Binder substitutions against a DUF4065 domain protein

The target is a DUF4065 domain-containing protein from Leptotrichiaceae.

Target sequence: MITALNIANNFLERAFAENISISPMKMQKLIYILYKEYLRRTGRALFSERFEAWQYGPVLPNVYSEFKGYKSGAIKNFALDADNSITKVKMVPGSDFFNVFNEVWHEYAGYSGVELSRFTHQEHGAWERAINDNTFILKDENIREEESYV

Starting minibinder sequence: MAEEFLLVKIDKNGKIIGSVDGLSRAEVRRLRRNYRRFRRELREFLRENGPEAYYEFEKLYFFN

Predicted complex (target, then binder):
Amino acid sequence: MITALNIANNFLERAFAENISISPMKMQKLIYILYKEYLRRTGRALFSERFEAWQYGPVLPNVYSEFKGYKSGAIKNFALDADNSITKVKMVPGSDFFNVFNEVWHEYAGYSGVELSRFTHQEHGAWERAINDNTFILKDENIREEESYV
Amino acid sequence: MAEEFLLVKIDKNGKIIGSVDGLSRAEVRRLRRNYRRFRRELREFLRENGPEAYYEFEKLYFFN
Repeated sequence: MITALNIANNFLERAFAENISISPMKMQKLIYILYKEYLRRTGRALFSERFEAWQYGPVLPNVYSEFKGYKSGAIKNFALDADNSITKVKMVPGSDFFNVFNEVWHEYAGYSGVELSRFTHQEHGAWERAINDNTFILKDENIREEESYV
Repeated sequence: MAEEFLLVKIDKNGKIIGSVDGLSRAEVRRLRRNYRRFRRELREFLRENGPEAYYEFEKLYFFN
């Protein structure tokens, strides 16, 4: 089982290597887009954590809690697990994770958090449905139905 | 073919320094604590600022 913070470290590793900034908002959206694309292509959820429908799009509380201290600035350090290790998903060439992660990074890493937030407000998308049905939790059945944003 | 996720530990430079057998009990407890802390922070914010301030909570932490 993996966590959203494991995936956050994959994004941070790539961002640090390429000198690209990821704010807390951008991190939330990159993780959501990866989750959505992986679910849409494979039919499998990356993790069991549930996205909440916040004003600026989908949010994972534990990702929020980890990076909230950076506010609107760039995240500077990896997330540490309980034993102070930096843990990430192994990038296995040819795997679905490897392919989807690299495609999401290639397509979306250049956008700001605000720009990515706008994509998640897609009409009839999972975020809008979670608000309209007053559950405020995005459902996998609705996430799975979203088309690629670009 | 079903994909299985492998987790690895890395150093600050991205070098793989170990493998992970799964989510440890300590990590589960940490994540559960962080979630409870978040819920407490939100509840306290709404108590201080009124129940309609929910969206202001988000602005404080993303745009400040």

All structures and binding effects described here are predicted by computation, not measured in a laboratory.

1. What happens with Val8→Phe + Lys9→Arg in the binder's first strand? Prediction: The modelled interaction gets weaker, and the starting design stays. Phe8 keeps valine's backbone hydrogen bonding to target Lys88 and its packing against Lys88 and Lys90. Arg9 preserves the salt bridge to target Asp83 and adds a hydrogen bond to Ser85. Binder Glu3 trades contacts at target Tyr38 and Asp96 for a bond to Ser95, but nothing clearly explains the decline.

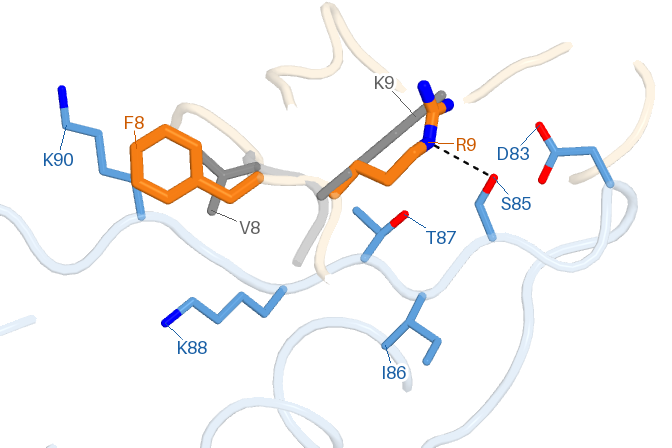
Val8→Phe + Lys9→Arg near target Asp83, Ser85, Lys88 and Lys90, with old side chains gray, new ones orange and target residues blue. Only one of the repeated predictions is pictured each time, with dashes for its possible hydrogen bonds; the discussion ignores those that don't recur across predictions.

2. Can the strand take an aromatic ring, Lys9→Phe? Prediction: The mutant is strongly disfavored by the calculation, which finds no reliable way to dock it. Lysine pairs with target Asp83 and lies against Ser85. A ring cannot form that salt bridge and probably suits this polar spot poorly.

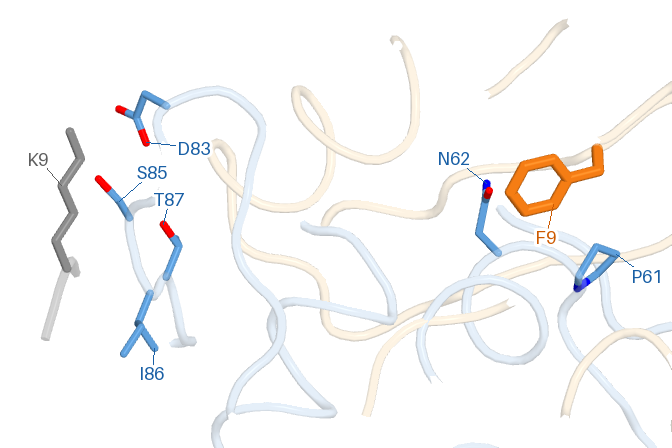
Lys9→Phe, laid onto the earlier design's pose, near target Asp83 and Ser85.

3. What does Glu27→Ser do in the first helix? Prediction: The modelled interface improves, making this the best design so far. Glutamate lies against target Asp81 and bonds to the Ala82 backbone. Serine instead hydrogen-bonds to Asp81 and Asn6, while binder Ala26 settles against the target's Asp81–Asp83 loop. Removing a negative charge beside an acidic loop is the likely benefit.

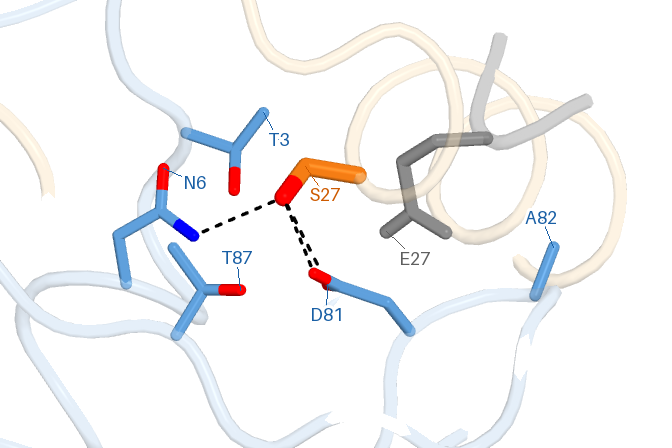
Glu27→Ser with target Asn6, Asp81 and Ala82.

4. How does Ile10→Gln fare in the strand? Prediction: It is far inferior by the score and is dropped. Isoleucine packs against target Phe78, Ile86 and Lys88. Glutamine keeps the backbone pairing with Ile86 and adds a hydrogen bond to Lys88, but leaves Phe78, and binder Ala26 loses its hold on the acidic loop. A polar amide seems a poor match for this greasy patch.

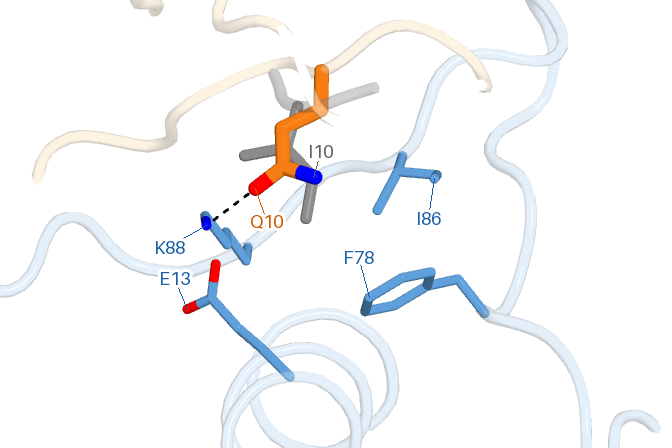
Ile10→Gln with target Phe78, Ile86 and Lys88.

5. Does Lys12→Arg, in the loop after the strand, matter? Prediction: It is predicted to be harmless but no help, so it is not kept. Both side chains only graze target Phe78 and Ile86, with arginine also brushing Leu80. The charge is unchanged and the position peripheral, which fits the flat result.

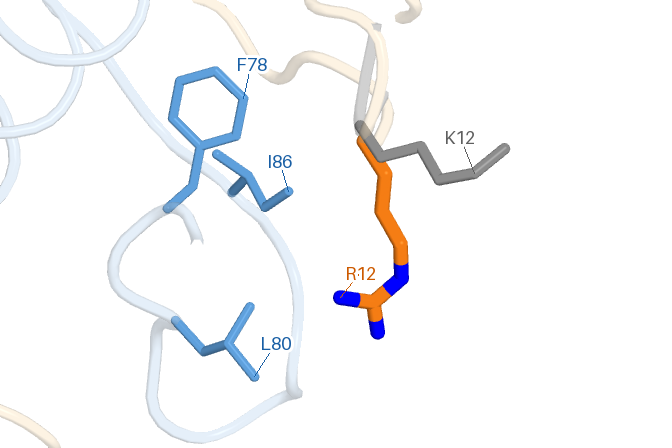
Lys12→Arg near target Phe78, Leu80 and Ile86.

6. What about Val8→Ile + Arg29→Asp? Prediction: The modelled interface deteriorates sharply, and the Ser27 design stands. Ile8 reproduces valine's contacts with target Lys88 and Lys90. In the first helix, Arg29 only skims target Ala82, and aspartate makes no lasting contact. Reversing a charge near the acidic loop may be costly, although the substitutions are not tested separately.

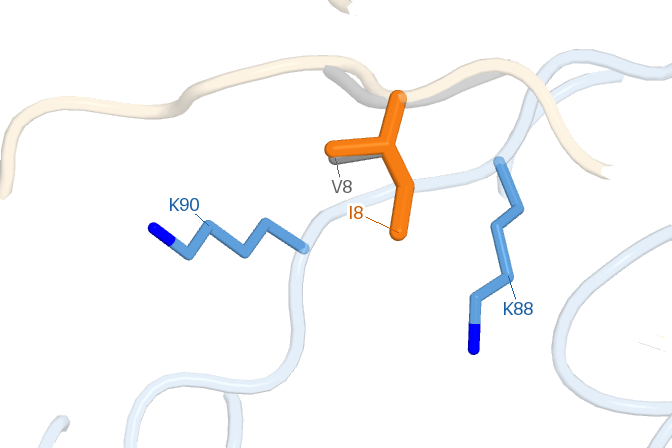
Val8→Ile with target Lys88 and Lys90.

7. How does Lys9→Arg + Ser27→Asp + Arg30→Lys + Phe63→Leu compare? Prediction: The calculation disfavors the set, which is discarded. Asp27 puts a negative charge back beside target Asp81, and Arg9 lacks the bridge to target Asp83 this time. Near the binder's end, Leu63 keeps target Tyr56 but loses Met25. Lys30 preserves the bridge to target Glu66, so the other changes look more suspect.

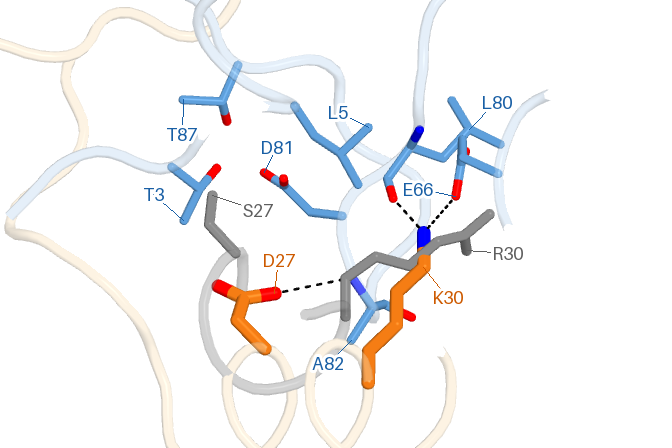
Arg30→Lys + Ser27→Asp near target Glu66, Leu80, Asp81 and Ala82.

8. What follows from Phe5→His + Asp11→Phe + Ala26→Val + Phe62→Tyr? Prediction: The combination is predicted to be very harmful, with no dependable pose, and is rejected. Binder Phe5 normally sits among target Ile2, Tyr38, Leu46 and Phe97, and binder Phe62 against Pro24, Met25, Gln28 and Val59. Both largely nonpolar sites receive more polar rings. Binder Ala26 also grows beside the acidic loop, while Asp11 has little contact to lose. No single cause can be picked out.

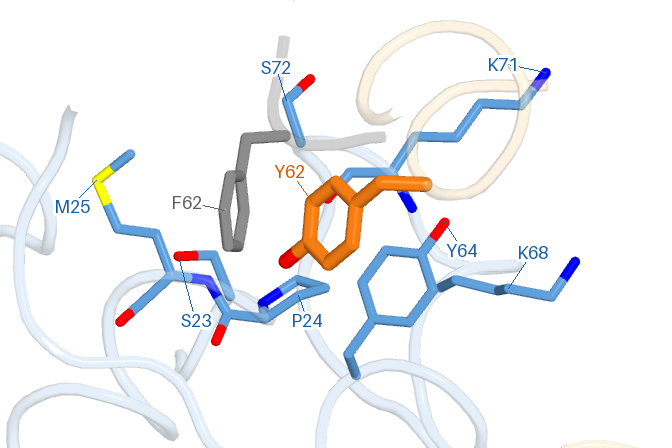
Phe62→Tyr, laid onto the earlier design's pose, near target Pro24 and Met25.

9. What is the effect of Arg30→Lys + Asn64→Ser? Prediction: The modelled interaction gets stronger, and both substitutions are carried forward. Like arginine, Lys30 bridges to target Glu66, bonds to the Leu80 backbone and lies against Asp81, though it no longer packs on Leu80. At the binder's tip, serine remains as loosely associated with target Lys71 and Ser72 as asparagine. These similar contacts leave the gain unexplained.

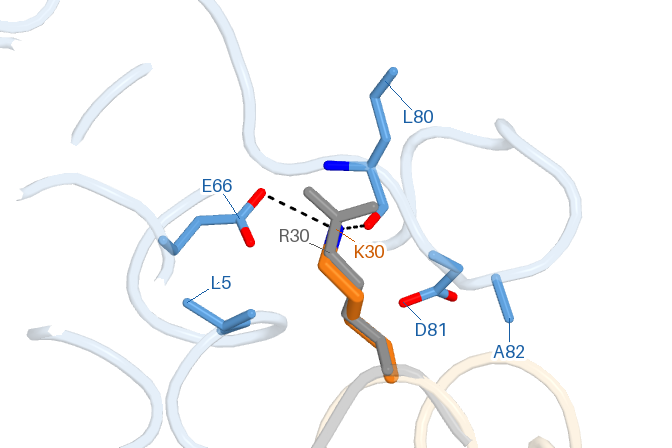
Arg30→Lys with target Glu66, Leu80 and Asp81.

10. Where does Ile10→Val + Ser27→Ile + Glu41→Gln + Tyr61→Gln lead? Prediction: This mutant is inferior by the score and is set aside. Val10 falls short of target Phe78, and Ile27 exchanges hydrogen bonds to target Asn6 and Asp81 for packing on Thr87. Gln41 reduces a salt bridge with target Lys68 to a hydrogen bond. In the second helix, Gln61 retains only target Tyr64, whereas tyrosine also reaches Pro24, Gln28, Trp54 and Lys68. The losses may add up.

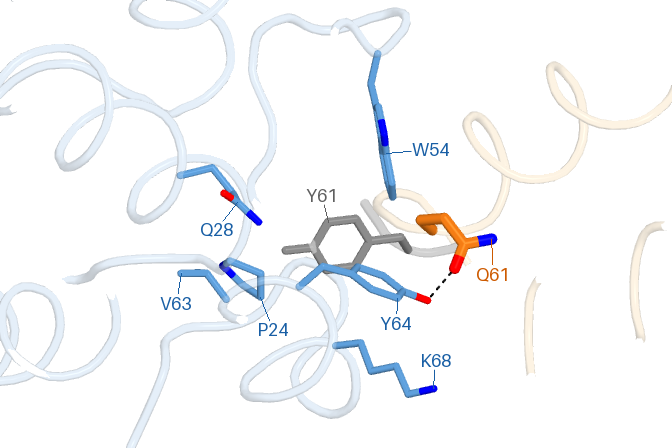
Tyr61→Gln with target Pro24, Gln28, Trp54, Tyr64 and Lys68.

11. And Ala26→Leu + Glu58→Asn + Tyr61→Met + Phe62→Met? Prediction: The modelled interaction weakens, so none is adopted. Leu26 keeps alanine's contacts, but Asn58 loses glutamate's hydrogen bonds to the backbone of target Gln55 and Tyr56. Met61 holds only target Trp54 and Tyr64, and Met62 gives up Val59. Flexible chains may cover this surface less well than rings, though the lost bonds could matter as much.

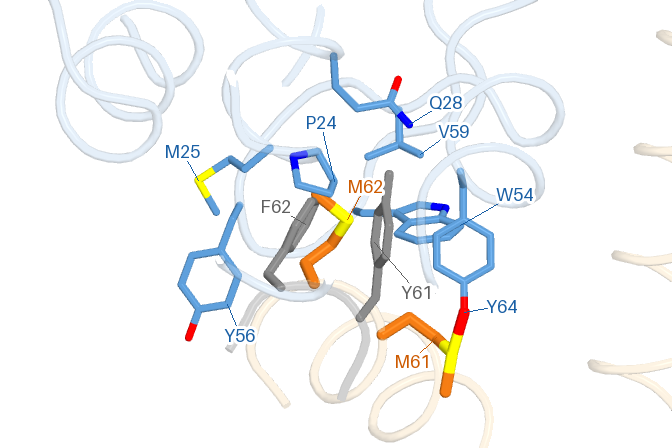
Tyr61→Met + Phe62→Met near target Met25, Trp54, Tyr56, Val59 and Tyr64.

12. What comes of Val8→Ile + Phe62→Trp? Prediction: The pair is heavily disfavored by the calculation, and the best design so far is unchanged. Ile8 again matches valine. Trp62 keeps target Met25, Tyr56 and Val59 and extends to Pro24, Gln28 and Trp54. Elsewhere, binder Ala26 loses contact with target Asp81 and Ala82. The larger ring touches more, yet the contacts give no clear account of the drop.

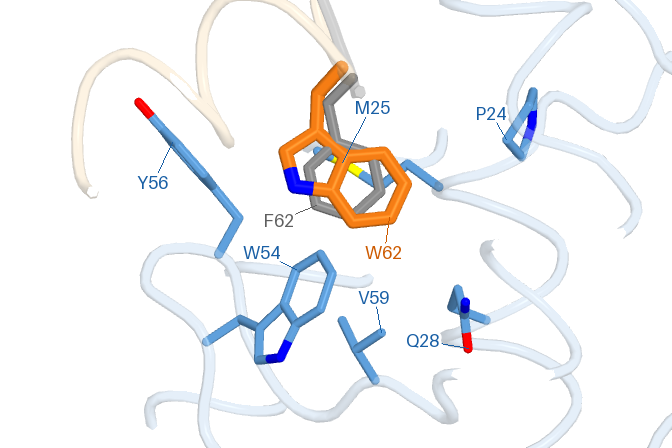
Phe62→Trp with target Pro24, Met25, Gln28, Trp54, Tyr56 and Val59.

13. What if the substitutions are Val8→Ile + Phe38→Ala + Tyr54→Gln + Phe62→Trp? Prediction: The mutant is superior by the score and becomes the best design so far. Ile8 and Trp62 make the same contacts as in the previous mutant, so the turnaround lies with Ala38, Gln54 or both. Ala38 releases target Trp54, stays against Pro61 and Tyr64, and gains a backbone hydrogen bond to Ser65. Gln54 gives up tyrosine's hydrogen bond to target Trp54. Removing bulk around that target ring may let the binder's new tryptophan sit comfortably. Binder Ala26 leaves the acidic loop here too, so that contact appears dispensable.

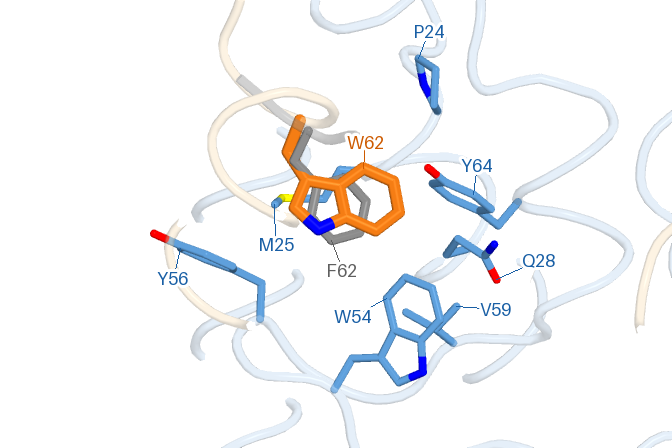
Phe62→Trp among target Pro24, Met25, Gln28, Trp54, Tyr56, Val59 and Tyr64.

14. Does Arg39→Lys in the first helix make a difference? Prediction: The modelled interaction is about the same, and arginine stays. Lysine keeps the salt bridge to target Glu52 and adds packing against Glu52 and Pro61. Either positive side chain appears to serve.

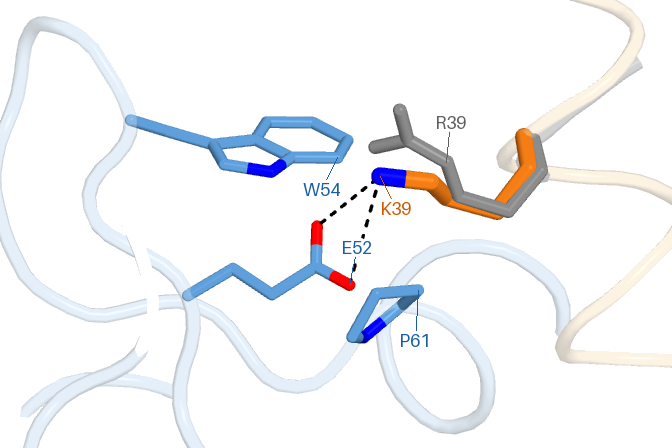
Arg39→Lys with target Glu52, Trp54 and Pro61.

15. How is Ile8→Leu + Asn34→Tyr received? Prediction: The score hardly moves, and the pair is not retained. Leu8 preserves the strand contacts with target Lys88 and Lys90. In the first helix, Tyr34 gives up asparagine's hydrogen bonds to target Glu66 and the Asn62 backbone and packs against Glu66 instead, while binder Lys30 loses its bridge to that residue. New packing may offset the lost polar contacts.

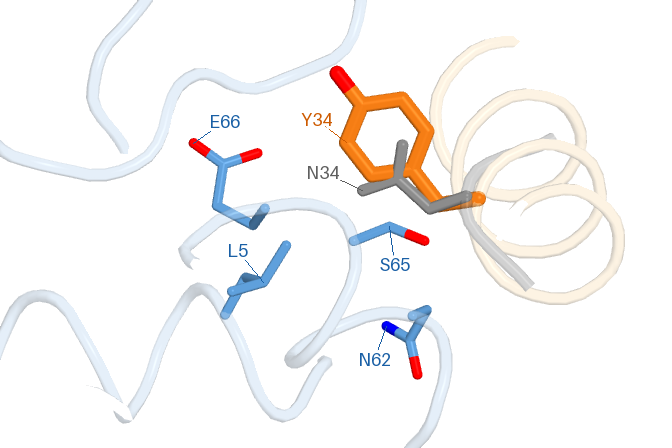
Asn34→Tyr with target Asn62, Ser65 and Glu66.

16. What does Phe5→Tyr + Lys9→Gly + Arg37→Ile + Ser64→Glu bring? Prediction: The modelled interface deteriorates severely, leaving no trustworthy pose, and the mutant is abandoned. Gly9 cannot bridge to target Asp83 and may loosen the strand, while Tyr5 brings a hydroxyl into a hydrophobic pocket. Binder Arg37 only grazes target Ser65 beforehand, and binder Ser64 bonds to target Ser72 through its backbone. The result echoes Lys9→Phe, but the blame cannot be divided.

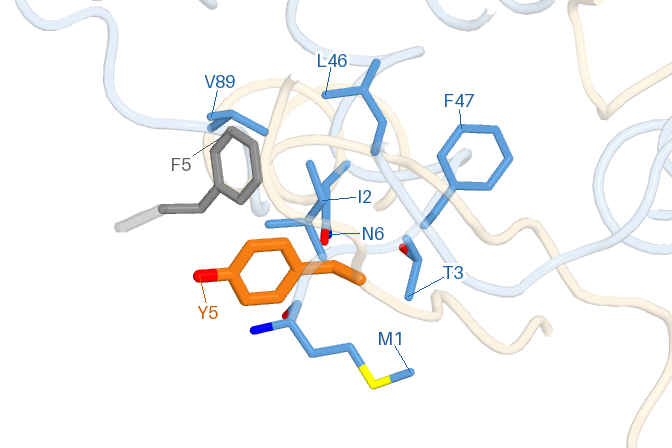
Phe5→Tyr, laid onto the earlier design's pose, near target Ile2, Leu46 and Val89.

17. What happens with Glu3→Asp + Ile10→Tyr? Prediction: Together they are predicted to be harmless, without gain, and neither is kept. In the binder's opening loop, Asp3 still bonds to target Tyr38 and the Phe97 backbone, trading Ser95 for the backbone of the like-charged Asp96. Tyr10 leaves target Phe78 but packs against Ile86 and Lys88. Since Gln10 also leaves Phe78, a sizeable nonpolar surface may matter more than that particular contact.

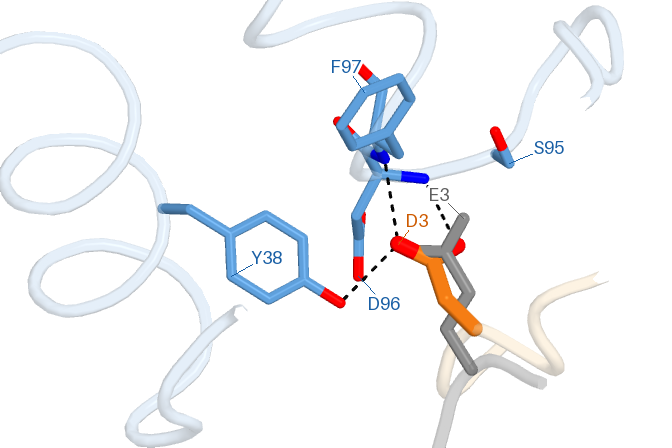
Glu3→Asp with target Tyr38, Ser95, Asp96 and Phe97.

18. How does Glu3→Asp + Phe5→Tyr + Lys12→Arg + Asn34→Ser turn out? Prediction: The modelled interaction is weaker, so the best design so far stands. Asp3 now finds no stable partner, and Tyr5 bonds to target Tyr38 but loses Phe97. Ser34 drops the hydrogen bonds to target Asn62 and Glu66, and binder Lys30 loses its salt bridge. Arg12 remains peripheral. A looser grip around target Phe97 and Glu66 may be responsible.

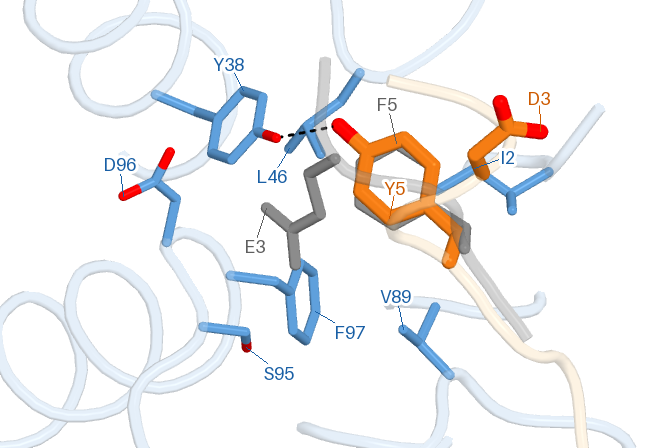
Phe5→Tyr + Glu3→Asp near target Ile2, Tyr38, Leu46 and Phe97.

19. What about Phe5→Met + Leu23→Glu + Phe57→Met + Glu58→Ser? Prediction: The set is predicted to be very harmful and is not adopted. Met5 loses target Tyr38, and Glu23, in a loop, shifts from target Thr3 to Met1. In the second helix, Met57 gives up phenylalanine's packing on target Trp54 and Tyr64, and Ser58 loses the bonds to the target's Gln55 and Tyr56 backbone. Thinning both ends of the interface at once probably explains the fall.

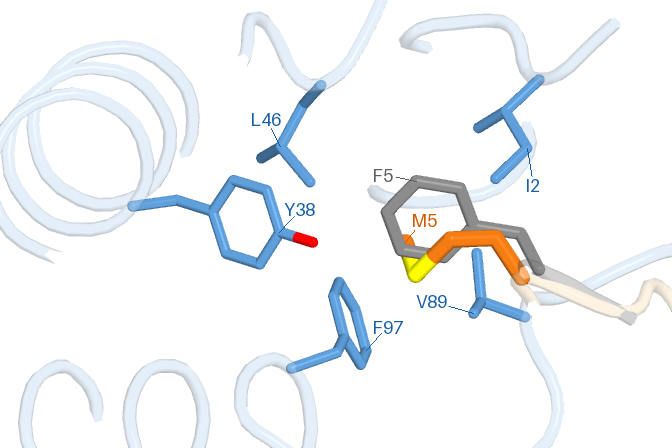
Phe5→Met with target Ile2, Tyr38, Leu46 and Phe97.

The best design overall is mutant 13, far superior to the start by the score and with a confidently modelled interface. It carries Val8→Ile + Glu27→Ser + Arg30→Lys + Phe38→Ala + Tyr54→Gln + Phe62→Trp + Asn64→Ser.

Final sequence: MAEEFLLIKIDKNGKIIGSVDGLSRASVRKLRRNYRRARRELREFLRENGPEAQYEFEKLYWFS

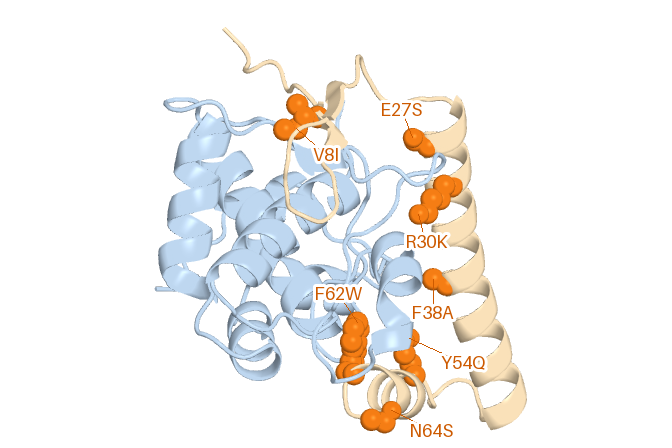
The final complex, with the target pale blue, the binder pale orange and side chains that differ from the start shown as orange spheres.

What does this target want from a binder? The predictions favor a strand that pairs with the backbone of target Ile86, Lys88 and Lys90, with an aliphatic residue at binder position 8, lysine at 9 facing target Asp83, and a substantial hydrophobic side chain at 10. Just before the strand, binder Phe5 fills the pocket of target Ile2, Tyr38, Leu46 and Phe97. Every mutant replacing it fares worse, though each carries other changes.

Along the first helix, the calculation favors a small, neutral hydrogen-bonding residue at 27 beside target Asp81. The best design also places positive charges at 30 and 39 for target Glu66 and Glu52, and glutamate at 41 for target Lys68. In the second helix, the preferred designs keep rings at 57, 61 and 62 against the surface around target Met25, Trp54 and Tyr64, with binder Glu58 bonding to the backbone of target Gln55 and Tyr56. Tryptophan at 62 is favored only alongside the smaller Ala38 and Gln54.

The predictions argue against negative charge near the target's Asp81–Asp83 loop, an uncharged residue at binder position 9, glutamine at 10, and crowding large rings around target Trp54.